Scientist: Which surface of the target does the binder cover?

Colleague: A run of acidic helical residues and the neighbouring strands of a BLUF domain-containing protein from Cytophagales. All structures and binding effects here are computed estimates that only experiments could confirm.

Scientist: The target sequence is MESCIVYFSRAIEPFEIGPLLAQSQRNNTRWGITGVTLYVRGSVVQVLEGEDQVLRALYQRIEADPRHHQVEHILTRPITQRLFSTWSMGYETISDSQLEEIHTAGALSEDESTFGEEPLVLRIIRTFYEANRHNQMPSLSY

The starting antibody Fv is VH: EVKLQESGGGLVQPGGSLKLSCATSGFTFSKYRMYWVRQTPEKRLEWVAYITDNEYSIYYPDTVKGRFTISRDNAKNTLYLQMSRLKSEDTAMYYCARFRGSSFSYYWGQGTTVTVSS VL: DIVLTQSPSSLSASLGDTITITCHASQNVLSLLSWYQQKPGNIPKLLIYKASNLHTGVPSRFSGSGSGTGFTLTISSLQPEDIATYYCQQLFSKPKTFGGGTKLEIK

Numbering is sequential along each chain. HC and LC mark the binder's heavy and light chains, and unmarked residues are the target's. Would HC Y56L with HC F104V help, hurt or be neutral?

Colleague: It is predicted to hurt. HC Tyr56 in CDR-H2 rests against Ile5, Arg56 and Thr76, and HC Phe104 in CDR-H3 against Thr104 and Ala107. With both shortened, no reliable binding arrangement emerges, so we keep the starting design.

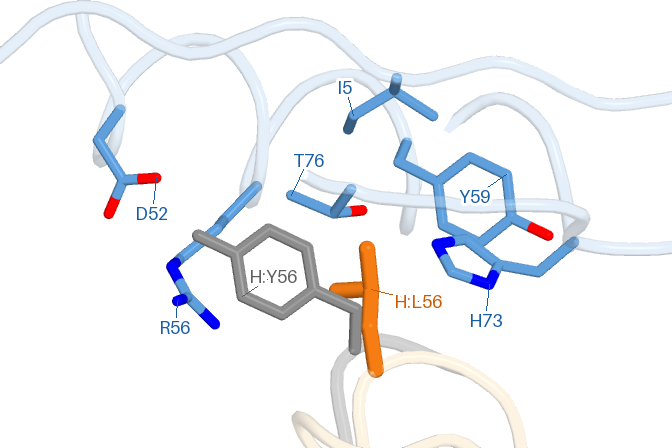
HC Y56L is shown near Ile5, Arg56 and Thr76, with the old side chain gray, the new one orange and target residues blue. Here and below, any dashes link polar atoms that lie close in one sampled model; the text follows the consensus of the predictions, so the two can differ.

Scientist: Is HC F99H with HC G101R an improvement or a regression?

Colleague: A predicted improvement, and the new incumbent. In CDR-H3, HC Phe99 touches Ala107, whereas histidine meets Glu110 and hydrogen-bonds to Asp111. HC Arg101 only grazes Asp111. Polar and basic groups plausibly suit this acidic patch, though neither mutation is isolated.

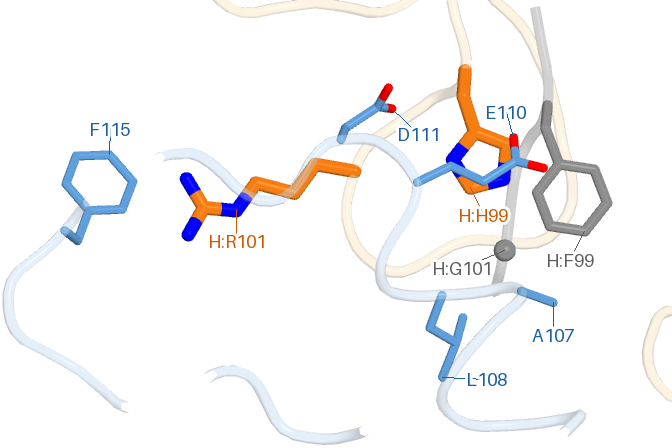
HC F99H and G101R are shown near Ala107, Glu110 and Asp111.

Scientist: What is your estimate for HC H99F, R100S and R101G together?

Colleague: They likely impair binding, and the model cannot place the binder with confidence. They undo the previous step and remove HC Arg100, which skims Asp111. Losing the hydrogen bond and both charges may leave the loop poorly matched to the acids.

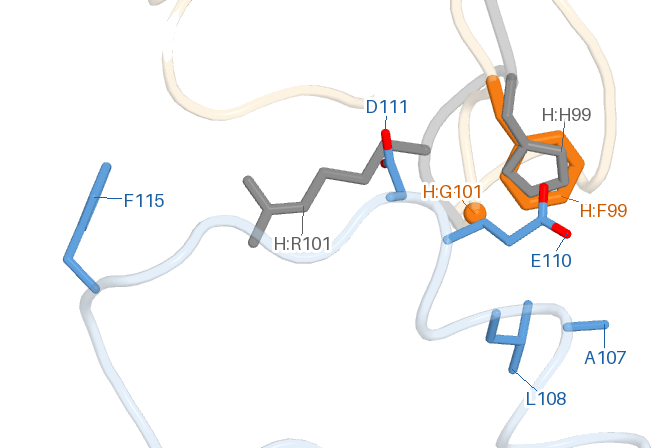
HC H99F and R101G are shown near Ala107, Glu110 and Asp111.

Scientist: How does HC Y56L alone change binding?

Colleague: It boosts predicted binding and carries forward. The tyrosine touches Arg56 and Thr76, while leucine nestles among Ile5, Arg56, Tyr59 and Gln60, perhaps a better fit for a branched hydrophobe. This casts suspicion on HC F104V in the first step, although the background differs.

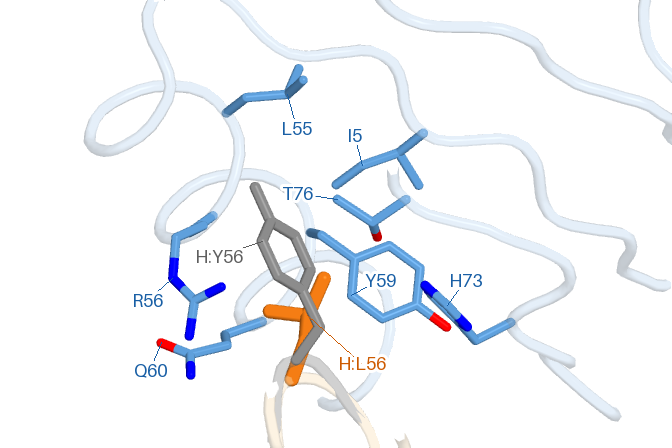
HC Y56L is shown among Ile5, Arg56, Tyr59, Gln60 and Thr76.

Scientist: How would you rate LC L32I?

Colleague: The prediction is that it hurts. Both side chains touch His103 from CDR-L1, and LC Lys94 merely moves a hydrogen bond from Val71 to Glu72. The contacts offer no clear explanation.

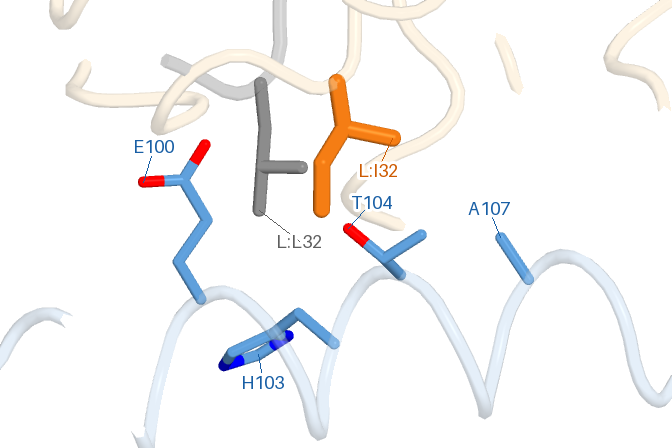
LC L32I is shown beside His103.

Scientist: Does HC Y32A with LC L32K improve on the incumbent?

Colleague: No, it is a large predicted regression. LC Lys32 keeps His103, adding a salt bridge to Glu100 and a hydrogen bond to Thr104. In CDR-H1, however, alanine loses the light touch of HC Tyr32 on Asp111, and the hydrogen bond from HC Tyr35 to Glu110 disappears. New polar contacts need not mean a better design.

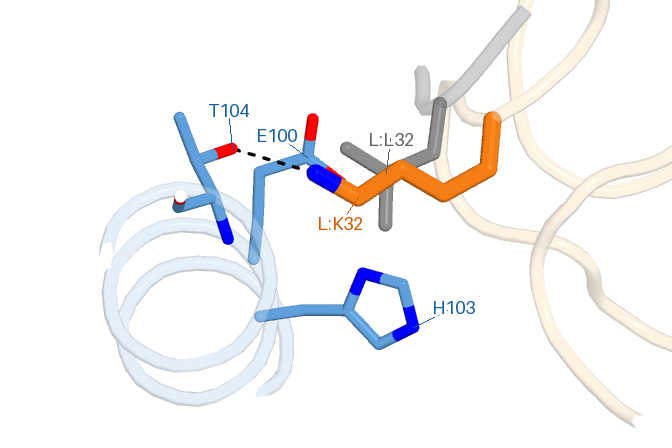
LC L32K is shown with Glu100, His103 and Thr104.

Scientist: What do you expect from HC H99L with LC K96R?

Colleague: They likely impair binding severely. Leucine still touches Glu110 but cannot make the hydrogen bonds that HC His99 now forms with Glu110 and the Ala107 backbone. LC Arg96 in CDR-L3 retains the lysine's salt bridge to Glu72 and adds Glu110. A greasy group against an acid may be the cost, though either mutation could contribute.

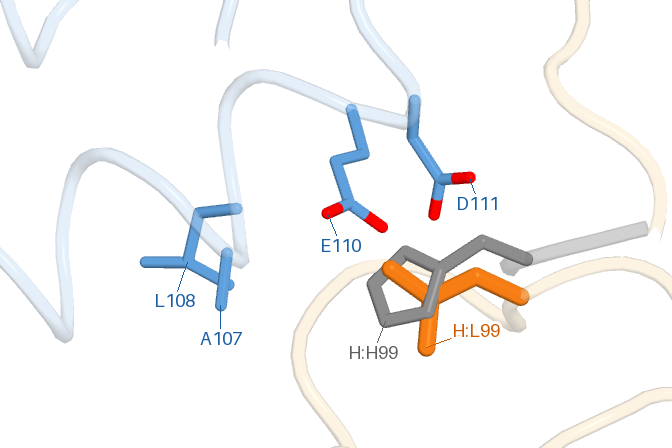
HC H99L is shown near Ala107 and Glu110.

Scientist: What do HC D53N, HC F104L and LC S93L do together?

Colleague: They strengthen modelled binding, and all three stay. LC Ser93 in CDR-L3 only brushes Gln70 and Glu72, whereas leucine lies against Phe8, Arg10 and Gln70. HC Leu104 keeps Thr104 but gives up Ala107 and Leu108, and HC Asn53 loses the aspartate's faint contact with Ser113. Extra packing and one less negative charge are plausible causes, but I cannot separate them.

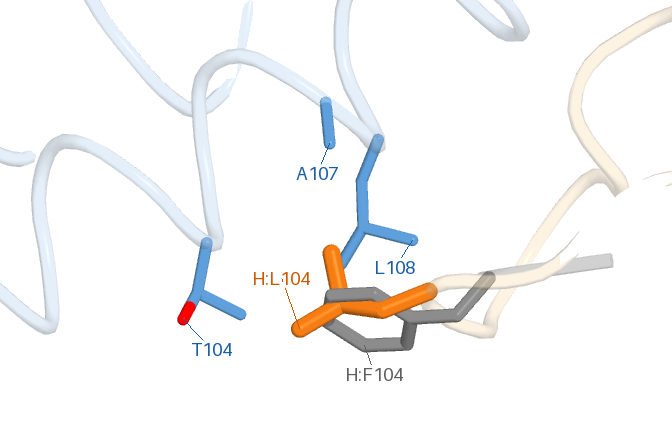
HC F104L is shown with Thr104, Ala107 and Leu108.

Scientist: Would HC K31R, LC K50G and LC K96T help or hurt?

Colleague: They are predicted to hurt badly. HC Arg31 in CDR-H1 trades the lysine's contact with Thr114 for a salt bridge to Glu110. Meanwhile, LC Lys50 in CDR-L2 and LC Lys96 give up their bridges to Glu101 and Glu72, which may outweigh that gain.

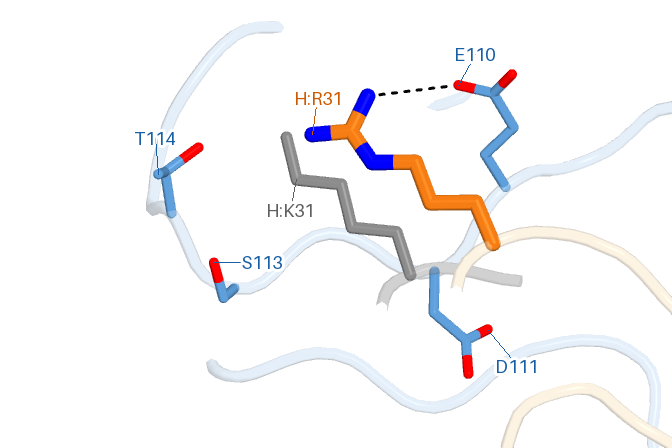
HC K31R is shown near Glu110 and Thr114.

Scientist: Is HC T52K with LC L32F a gain or a regression?

Colleague: A steep regression in the model, with no dependable placement of the binder. HC Thr52 in CDR-H2 sits against His73, and LC Leu32 against Glu100 and His103. Either larger replacement might crowd its site.

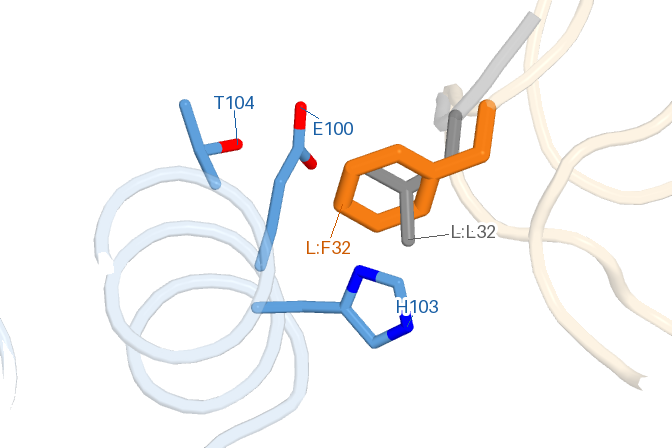
LC L32F is shown near Glu100, His103 and Thr104.

Scientist: And your estimate for HC T52S with LC S31F?

Colleague: They likely impair binding greatly, again leaving the docking uncertain. Serine removes a methyl group beside His73, while phenylalanine adds bulk where the backbone of LC Ser31 in CDR-L1 hydrogen-bonds to Glu100. Either could be responsible.

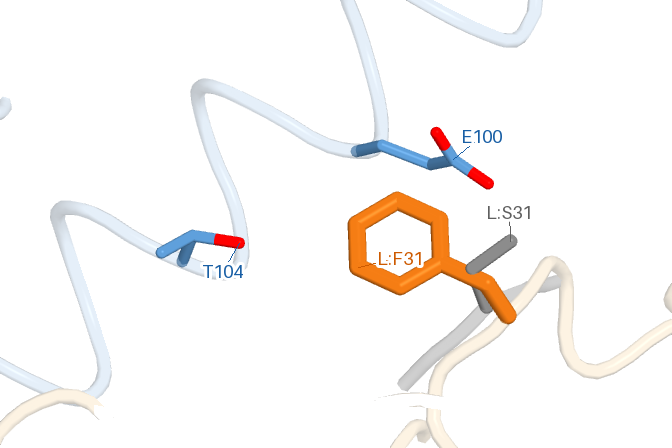
LC S31F is shown near Glu100 and Thr104.

Scientist: How do HC S102N and LC K96H affect binding?

Colleague: They erode predicted binding. HC Ser102 in CDR-H3 grazes Leu108 and Asp111, and asparagine holds no lasting contact. Histidine, shorter and mostly uncharged, loses the bridge from LC Lys96 to Glu72. LC Lys94 picks up that acid, apparently without making up the difference.

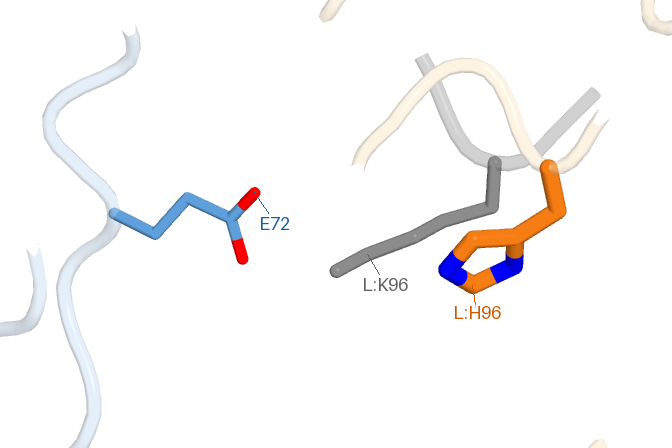
LC K96H is shown near Glu72.

Scientist: How do you rate HC R100K with HC S102R?

Colleague: The pair is predicted to help and becomes the incumbent. HC Arg102 reaches beyond the serine's glancing contacts to form salt bridges with Glu112 and Glu117. HC Lys100 loses the arginine's marginal touch on Asp111. The bridges are the likelier cause, though neither mutation is tested alone.

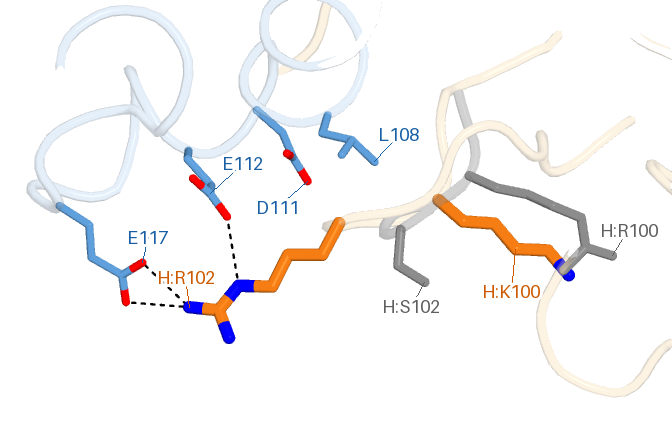
HC R100K and S102R are shown near Asp111, Glu112 and Glu117.

Scientist: Is HC T52S by itself better or worse than the incumbent?

Colleague: Far worse, by prediction. Serine hardly reaches His73, HC Arg33 loses its hydrogen bonds to that residue's side chain and backbone, and HC Ser57 loses its bond to Glu63. The threonine's methyl seems to support a whole local network.

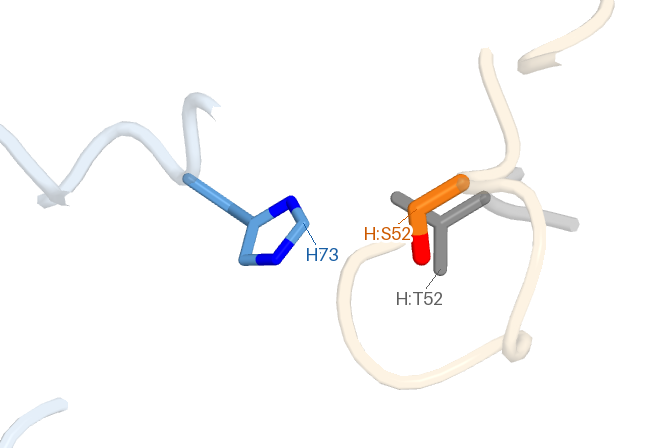
HC T52S is shown beside His73.

Scientist: Do HC Y32W and HC R33N improve, impair or maintain binding?

Colleague: They likely impair it, and the binder shifts position. Tryptophan keeps the tyrosine's contact with Asp111 but loses Phe115. HC Arg33 in CDR-H1 hydrogen-bonds to His73 and forms a salt bridge with Glu110, whereas asparagine only bonds to the Glu110 backbone. It probably lacks the reach and charge to link both sites.

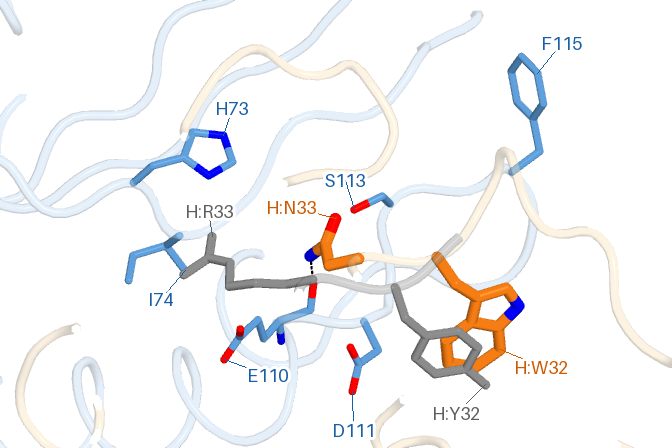
HC Y32W and R33N are shown near His73, Glu110, Asp111 and Phe115.

Scientist: What does LC L30K do to binding?

Colleague: It sharply erodes predicted binding. LC Leu30 in CDR-L1 lies across Asp96, Leu99 and Glu100, but lysine keeps only Glu100, and the bridge from LC Lys50 to Glu101 breaks. Despite the nearby acids, this spot appears to need hydrophobic packing.

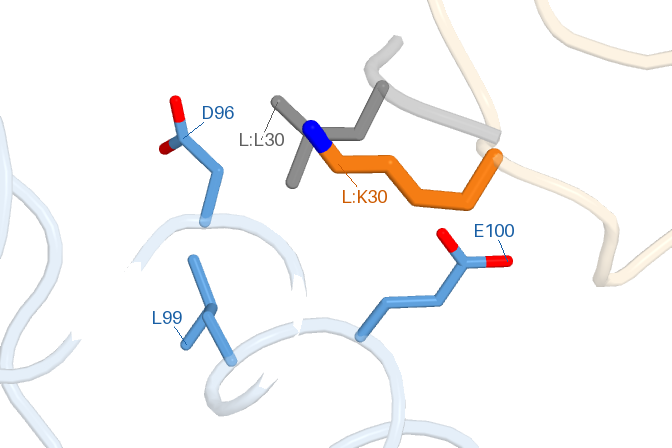
LC L30K is shown with Asp96, Leu99 and Glu100.

Scientist: Which design comes out best overall?

Colleague: The one carrying HC D53N, Y56L, F99H, R100K, G101R, S102R and F104L, plus LC S93L. It is predicted to bind far better than the start, with a confidently modelled interface.

Its sequence is VH: EVKLQESGGGLVQPGGSLKLSCATSGFTFSKYRMYWVRQTPEKRLEWVAYITNNELSIYYPDTVKGRFTISRDNAKNTLYLQMSRLKSEDTAMYYCARHKRRSLSYYWGQGTTVTVSS VL: DIVLTQSPSSLSASLGDTITITCHASQNVLSLLSWYQQKPGNIPKLLIYKASNLHTGVPSRFSGSGSGTGFTLTISSLQPEDIATYYCQQLFLKPKTFGGGTKLEIK

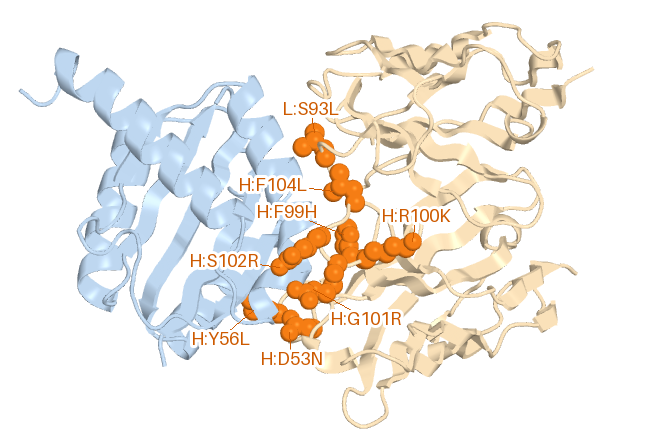
The whole final complex shows the target in pale blue, the binder in pale orange and the changed side chains as orange spheres.

Scientist: So what does this target want from a binder?

Colleague: The predictions favor basic side chains that reach its acids: HC Arg33 at Glu110, HC Arg101 at Asp111, HC Arg102 at Glu112 and Glu117, LC Lys50 at Glu101 and LC Lys96 at Glu72. They also favor leucines for packing: HC Leu56 against Arg56 and Tyr59, LC Leu30 across Leu99, LC Leu32 at His103 and LC Leu93 by Phe8. His73 is best met by HC Thr52 alongside HC Arg33.

The clearest things to avoid, each tested alone, are trimming HC Thr52 to serine, swapping LC Leu32 for isoleucine and replacing LC Leu30 with lysine. Combined mutations also caution against removing the salt-bridging residues or making HC His99 hydrophobic. Positive charge appears useful where it reaches an acid without displacing good packing.